User: What surface does my minibinder cover on molybdenum cofactor cytidylyltransferase from Escherichia coli?

Target: MSAIDCIITAAGLSSRMGQWKMMLPWEQGTILDTSIKNALQFCSRIILVTGYRGNELHERYANQSNITIIHNPDYAQGLLTSVKAAVPAVQTEHCFLTHGDMPTLTIDIFRKIWSLRNDGAILPLHNGIPGHPILVSKPCLMQAIQRPNVTNMRQALLMGDHYSVEIENAEIILDIDTPDDFITAKERYTEI

Starting design: MASPDLSTREAMIIFLRAMLPPLYEHPGEDLGSNEWYGLAPPADPERQRQERIARAEELLRELQ

Computed backbone of the complex, before any changes:
């Protein structure tokens, strides 16, 4: 197993919506449990960014040596601030970046994207739609978080060295937002 | 969609019941993930919100 950090954002987006769905039941645990477990099948350490009601996540994950918890006090200002809070904790030459509400990302997806690694950012697409996990070199990530006048992480990464790559796995665009997303994710989970 | 087993049905009910209060409480808000992907917000967030509410309520009725 390579030493690879994975940033997982669980800070909430703009409301209680993000926090509440991550703690919802999924299989033997929660949606977030599963997202973390799947990432740890390939990555060596999770950098978990918390925000809205982050004390529940601290209580749940604080005793796991392969999970580092970073609280983002600026979570209400957007997801970019959550990534900015996490980047100083990154210790590996390359880092994955993904969300906590994507429980269907498999080890094969991480492995495929890892095989494409270079000195920039690997931005996966499925049928032209941007997805996760993103893989980025630490220097590229550090430059991206310093960019002025950007409102989101993708915008920041597109200003540097980046490579968009079509990935056949639909799971890379399957975050759980709607009832139909939930149904689709359950169906895909049983197929993998 | 095939009929879910009992544990999947229960998880869907829990999910649907948890998603509705934020939708009821936040009229006009974009509650999706578009910001993270750098995508434009929906053209009509209130219509999208109402559609999500209607779909969730329909599914709850069918699953209960």
């Amino acid at each position: 197993m390579s030493a690879i950090d994975c940033i997982i954002t669980a800070a909430g987006l703009s409301s209680r919506m993000g926090q509440w769905k991550m703690m919802l039941p999924w299989e033997q645990g929660t949606i977030l449990d599963t997202s973390i477990k799947n990432a740890l099948q390939f990555c060596s350490r999770i950098i978990l960014v918390t925000g809205y009601r982050g004390n529940e996540l601290h209580e749940r994950y604080a005793n796991q040596s392969n999970i580092t918890i970073i609280h983002n006090p600026d979570y209400a200002q957007g997801l970019l601030t959550s990534v900015k809070a996490a980047v100083p904790a990154v210790q590996t030459e390359h880092c994955f970046l993904t969300h906590g509400d994507m429980p269907t990302l498999t080890i094969d997806i991480f492995r495929k994207i890892w095989s494409l690694r270079n000195d920039g950012a690997i931005l996966p697409l499925h049928n032209g739609i941007p997805g996760h996990p993103i893989l980025v070199s630490k220097p590229c990530l550090m430059q991206a978080i310093q960019r002025p006048n950007v409102t989101n992480m993708r915008q920041a990464l597109l200003m540097g060295d980046h490579y968009s790559v079509e990935i056949e796995n639909a799971e890379i665009i399957l975050d759980i937002d709607t009832p139909d997303d939930f149904i689709t994710a359950k169906e895909r989970y049983t197929e993998i | 969609m095939a009929s879910p087993d009992l544990s999947t049905r229960e998880a869907m009910i829990i999910f649907l019941r948890a998603m509705l209060p934020p939708l009821y409480e936040h009229p006009g808000e974009d509650l999706g993930s578009n910001e993270w992907y750098g995508l434009a917000p929906p053209a009509d967030p209130e219509r999208q919100r109402q559609e999500r509410i209607a779909r969730a309520e329909e599914l709850l009725r069918e699953l209960q």

Model: The binder's first helix lies across a largely nonpolar surface formed by target M17, L24, P25, P179, F182 and I183. The following loop passes the target's acidic D175 and D177 and reaches a pocket around H99 and H132, while the second helix meets target T178 through D180. Every structure and outcome discussed here is a computational prediction, not a measurement.

User: What do M1V and Y37D do together in the first round?

Model: Binder M1 grazes target E187, while Y37 rests against target P130 and H132 and hydrogen-bonds to D175. The pair is predicted to be harmless but is not kept. V1 makes a backbone hydrogen bond to target R60, and D37 retains only faint contact. New contacts near the binder's N-terminus may offset the lost ring.

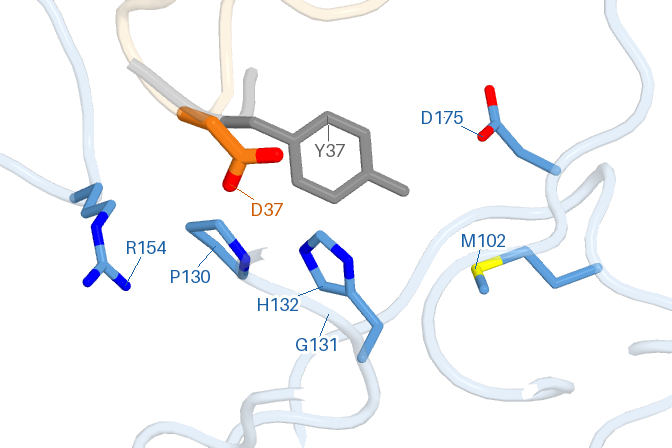
Y37D near target P130, H132 and D175, with the old side chain gray, the new one orange and target residues blue. Only one of the repeated predictions is pictured each time, with dashes for its possible hydrogen bonds; some don't hold up in repeat predictions, and the text doesn't count them.

User: What about S3A?

Model: Binder S3 is a loop residue with no steady partner. Predicted binding is about the same, so serine stays. Alanine finds no partner either, although the pose shifts.

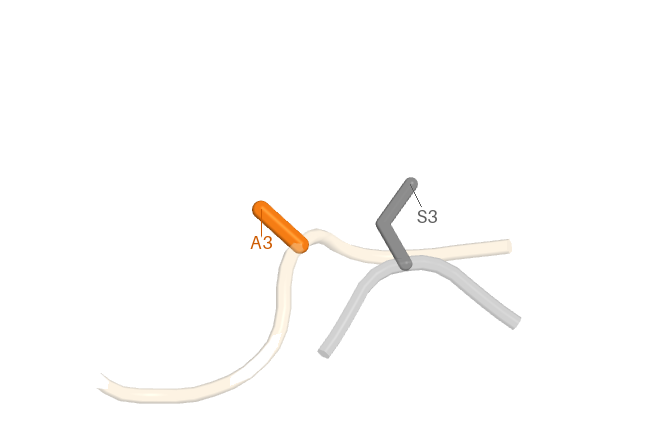
S3A, with no target residue close enough to draw.

User: And M12L?

Model: M12, in the binder's first helix, lies against target F182 and I183. The leucine variant is predicted to bind worse and is dropped. It cannot be placed reliably on the target; perhaps a branched side chain fits this patch less well than flexible methionine.

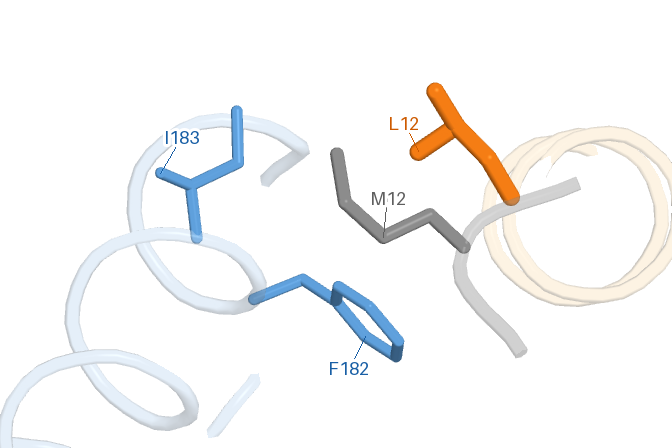
M12L beside target F182 and I183.

User: How does A18R fare?

Model: A18, on the same helix, just brushes target L24. Affinity is expected to hold steady, and alanine stays. Arginine makes fuller contact with L24, apparently for little return.

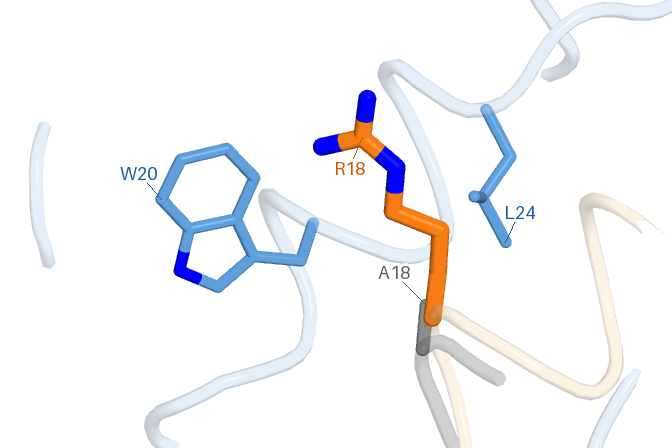
A18R near target W20 and L24.

User: What happens with W36Q?

Model: The binder's loop residue W36 sits among target L79, V83, L97 and M153 and hydrogen-bonds to H99 and H132. This substitution is expected to enhance affinity greatly, giving the best design so far. Glutamine touches target H99 and hydrogen-bonds to D101, while binder E35 and Y37 gain hydrogen bonds to the target backbone at L79 and D175. A smaller, polar residue may let the whole loop settle better.

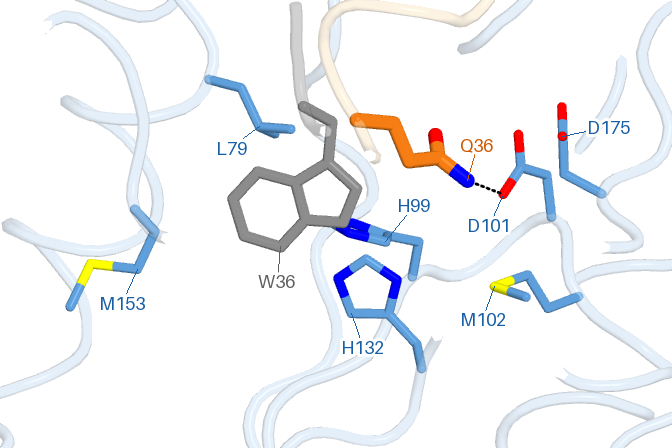
W36Q among target L79, H99, D101 and H132.

User: With Q36 in place, what does P22Y do?

Model: P22, in the binder's first helix, contacts target M17. The variant is predicted to bind far worse and is set aside. Tyrosine hydrogen-bonds to the backbone of target S15 and R16, but binder S33 loses a hydrogen bond to target D177. In this design, accommodating the ring may disturb the loop.

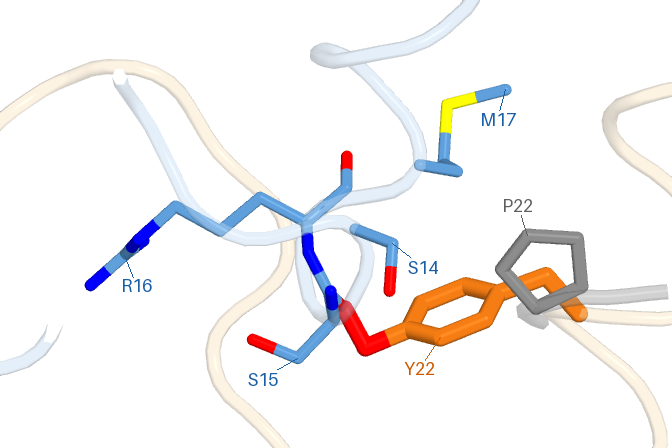
P22Y beside target S15, R16 and M17.

User: What about L6F?

Model: Binder L6, in the opening loop, has no stable target contact. Phenylalanine is predicted to be harmful, so leucine remains. The ring has no steady partner either, and the contacts do not explain the decline.

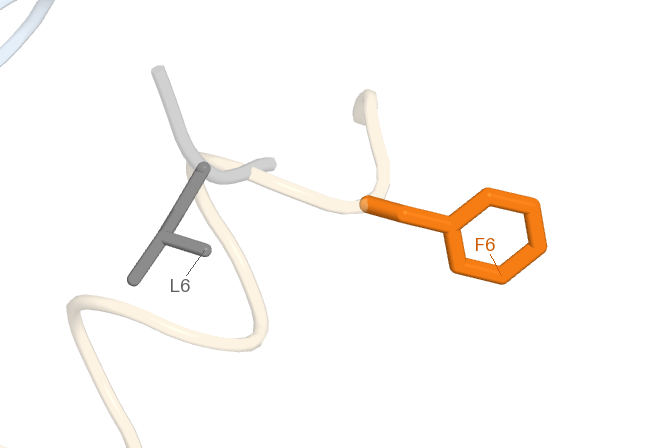
L6F, with the old binder laid onto the new pose and no target residue near enough to draw.

User: And H26E with R52Y?

Model: The binder's loop residue H26 touches target R16, and R52 in the second helix forms a salt bridge with target D177 and contacts T178. The pair is expected to reduce affinity sharply and is discarded. No reliable pose emerges. Losing the salt bridge is a plausible cause, but the substitutions cannot be judged separately.

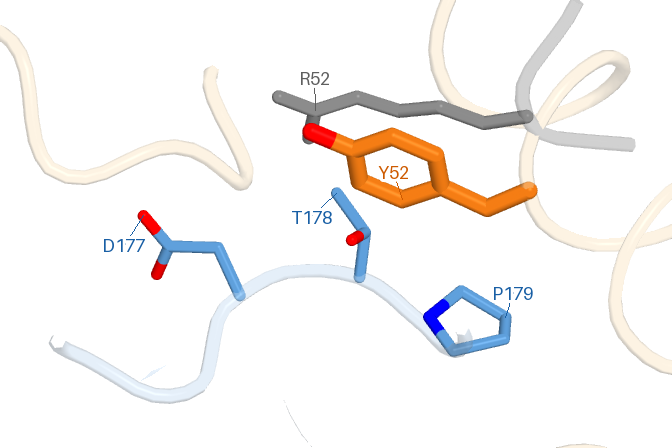
R52Y near target D177, T178 and P179.

User: How does S33R turn out?

Model: From the binder's loop, S33 hydrogen-bonds to target D175 and D177. Arginine is predicted to be very harmful and is not kept. It forms salt bridges with target D175, D177 and D181, yet binder E35 and Q36 lose their hydrogen bonds to target L79 and D101. The charge suits this acidic patch, but the length probably displaces the loop.

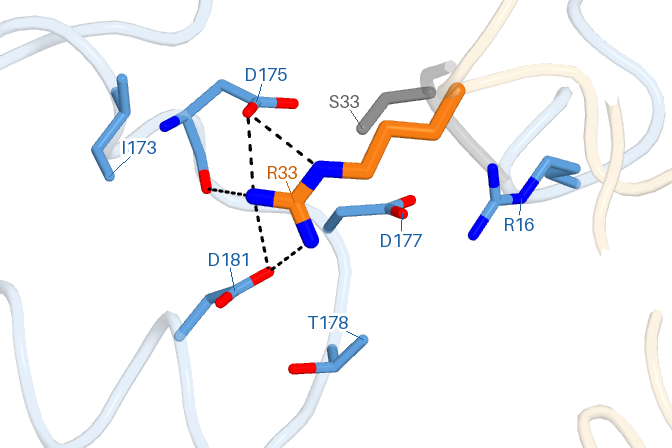
S33R among target R16, D175, D177 and D181.

User: What does L59M do?

Model: L59, in the binder's second helix, leans on target P179 and I183. With methionine the design is predicted to bind worse, so leucine stays. Those contacts persist, but binder T8 loses target K186 and binder M12 loses I183, suggesting that the neighboring helix is unsettled.

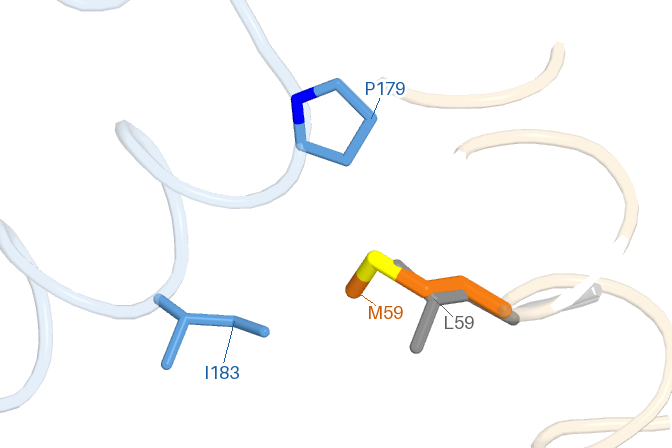
L59M beside target P179 and I183.

User: And D5Y?

Model: Binder D5 lacks a steady partner in the opening loop. The substitution is predicted to be harmless, and is not adopted. Tyrosine skims target E27 and Q28, while gains and losses elsewhere seem to cancel.

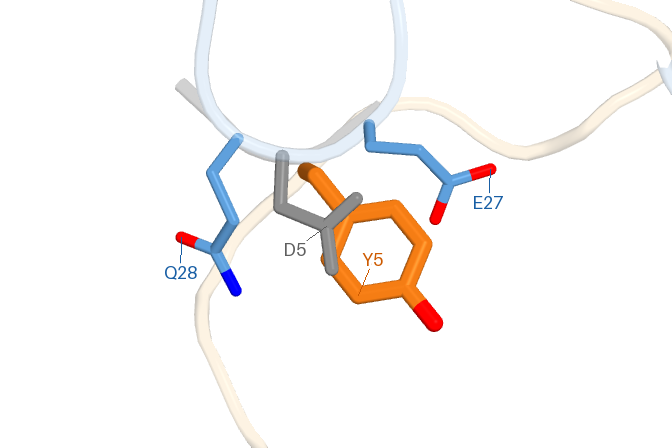
D5Y near target E27 and Q28.

User: What comes of P22F?

Model: This replaces the binder proline resting on target M17. It is expected to reduce affinity and is dropped. Phenylalanine reaches target R16, M17 and W20, but binder S33, Y37 and R55 lose contacts, so a ring here may again carry a cost elsewhere.

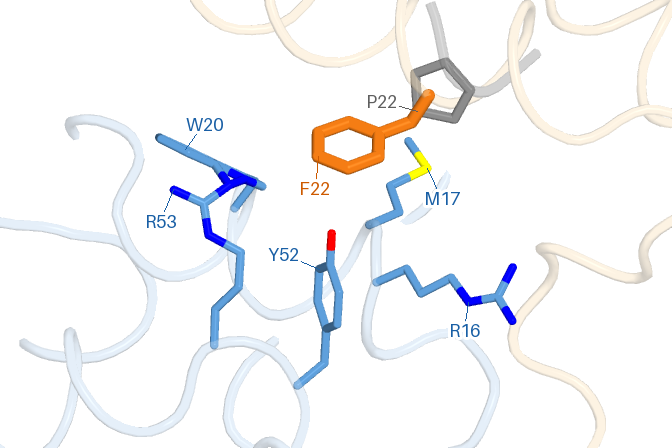
P22F beside target R16, M17 and W20.

User: What about A11Q together with P22Y?

Model: In the binder's first helix, A11 only grazes target P25 and F182, and P22 touches target M17. The pair is predicted to bind better and becomes the best design so far. Q11 lies against target P25 and W26 and hydrogen-bonds to K186 and the E27 backbone, while Y22 contacts target R16 and M17. Since P22Y alone is predicted to be very harmful, Q11 appears to make the difference, perhaps by anchoring the helix's other end.

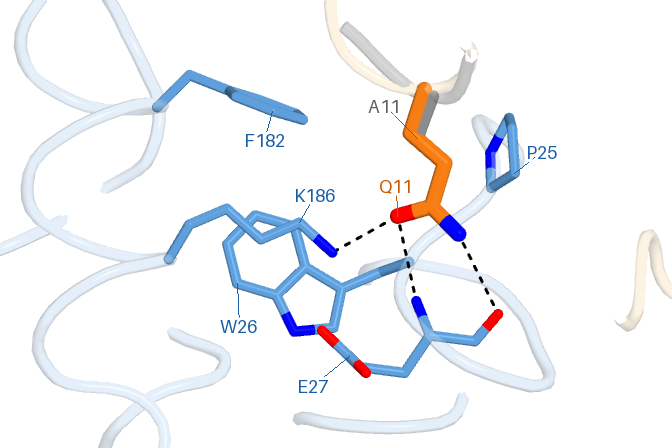
A11Q among target P25, W26, E27 and K186.

User: Building on that, how does A18N fare?

Model: Binder A18 now rests on target L24. Asparagine is predicted to be slightly helpful and is carried forward. It touches the same leucine, so the contacts offer no clear reason.

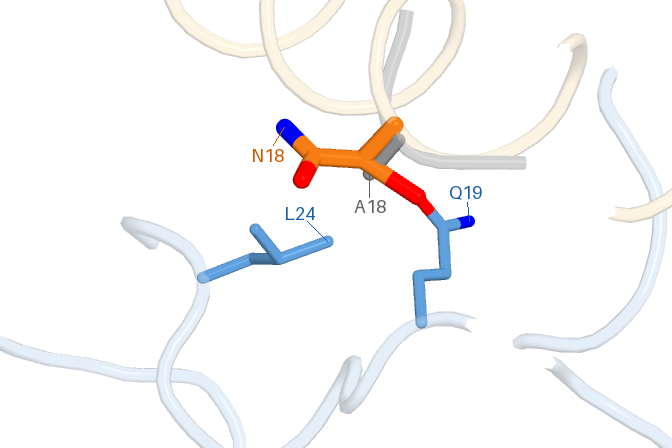
A18N near target Q19 and L24.

User: And L31I?

Model: The binder's loop residue L31 lies against target R16. Expected affinity is essentially unchanged, and leucine stays. Isoleucine only brushes target S15 and D177, suggesting that the R16 contact is dispensable or compensated elsewhere.

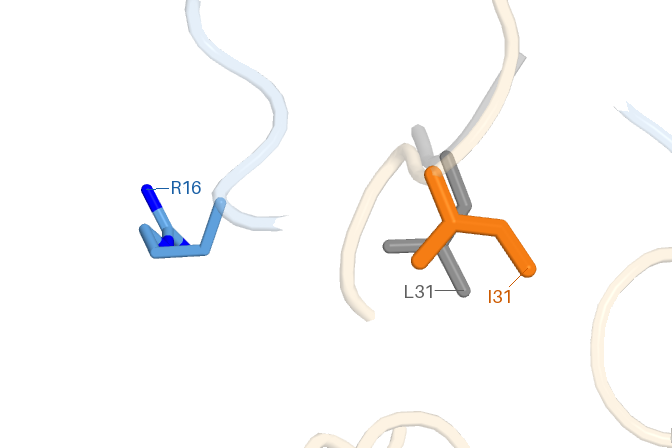
L31I beside target R16.

User: What if N18A and Q36W restore those starting residues?

Model: Binder N18 touches target L24, and Q36 contacts target H99 and hydrogen-bonds to D101. The reversal is predicted to bind worse and is rejected. Alanine meets target W20, and tryptophan refills the nonpolar pocket without the D101 bond. This agrees with the earlier rounds, though it does not show each substitution's share.

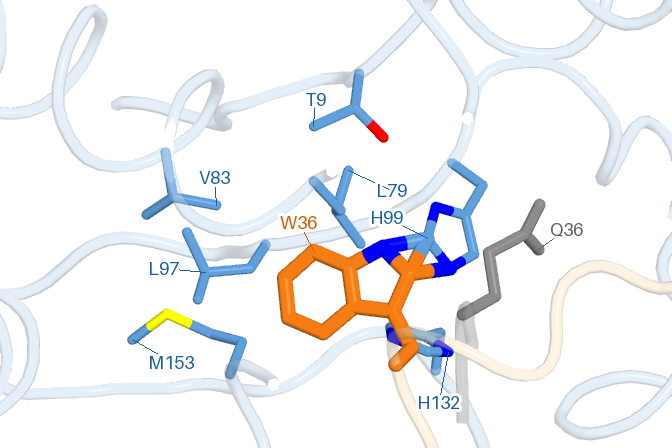
Q36W among target L79, V83, L97, H99, H132 and M153.

User: How about I14L with N18Y?

Model: Binder I14 and N18, both in the first helix, touch target P25 and L24 respectively. Together the substitutions are predicted to be harmful, and neither is kept. L14 retains P25, while Y18 hydrogen-bonds to the backbone of target M17 and K21. Binder M19, Y22 and Y37 lose contacts, possibly because the ring shifts the helix, though either substitution could be responsible.

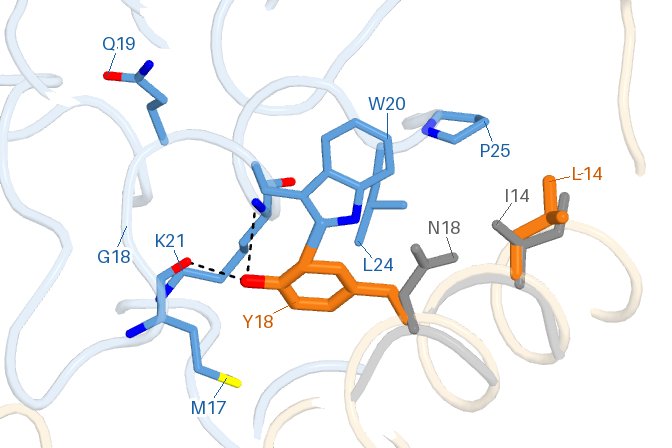
N18Y and I14L near target M17, W20, K21, L24 and P25.

User: What does Y22I do?

Model: Binder Y22 lies along target R16, M17 and G18 and hydrogen-bonds to the S15 backbone. The variant is predicted to bind about as well, so tyrosine stays. Isoleucine contacts target R16, M17 and W20, which suggests that neither the ring nor its hydrogen bond is essential.

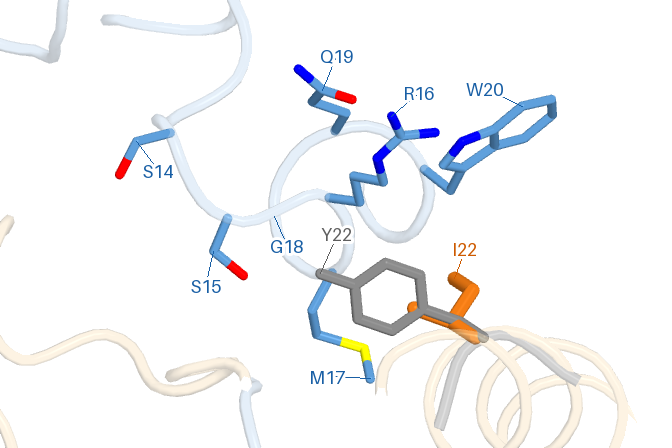
Y22I beside target S15, R16, M17 and W20.

User: And Q11I with R52K?

Model: Binder Q11 hydrogen-bonds to target E27 and K186, while R52 pairs with target D177 and touches T178. These substitutions are expected to reduce affinity greatly and are discarded. I11 contacts target P25 and F182 but cannot make glutamine's hydrogen bonds, and K52 keeps the salt bridge without T178. The lost bonds are a likely cause, although lysine may contribute.

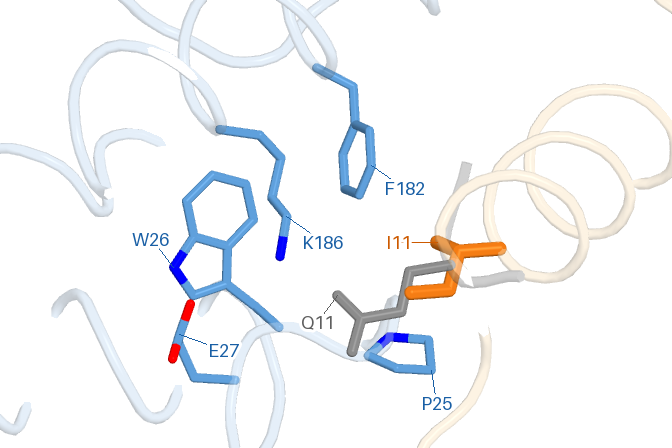
Q11I among target P25, E27, F182 and K186.

User: Which design is best overall, and what does this target want from a binder?

Model: The best carries A11Q, A18N, P22Y and W36Q. It has a confidently modelled interface and is predicted to bind far better than the start.

Final design: MASPDLSTREQMIIFLRNMLPYLYEHPGEDLGSNEQYGLAPPADPERQRQERIARAEELLRELQ

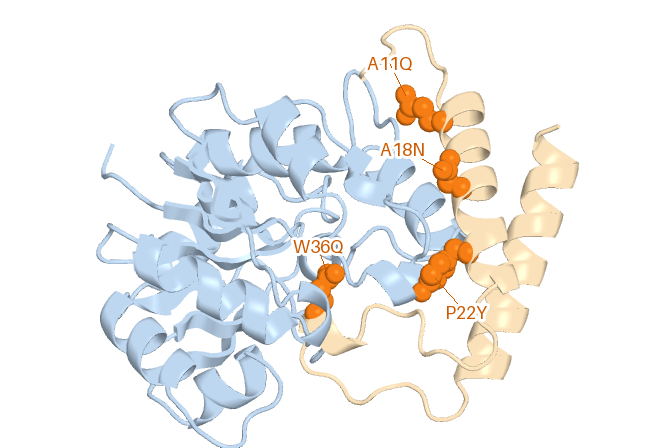
The final complex, with the target pale blue, the binder pale orange and side chains that differ from the start as orange spheres.

The predictions most clearly favor glutamine at binder position 36, bonding to target D101, and at 11, linking target E27 and K186. They favor a small hydrogen-bonding S33 beside target D175 and D177, and nonpolar M12 and L59 near target I183. Binder F15 and M19 cover the adjoining surface, and R52 and R55 pair with target D177 and D180, though none of these is tested alone. Asparagine has a slight edge at binder position 18, and with Q11 present, tyrosine and isoleucine serve similarly at 22.

The predictions disfavor tryptophan at binder position 36, arginine at 33, an aromatic ring at 22 without Q11, and even the modest swaps M12L, L59M and L6F. Overall, they favor side chains that preserve the binder loop's hydrogen bonds over bulkier ones that add local contact at the loop's expense.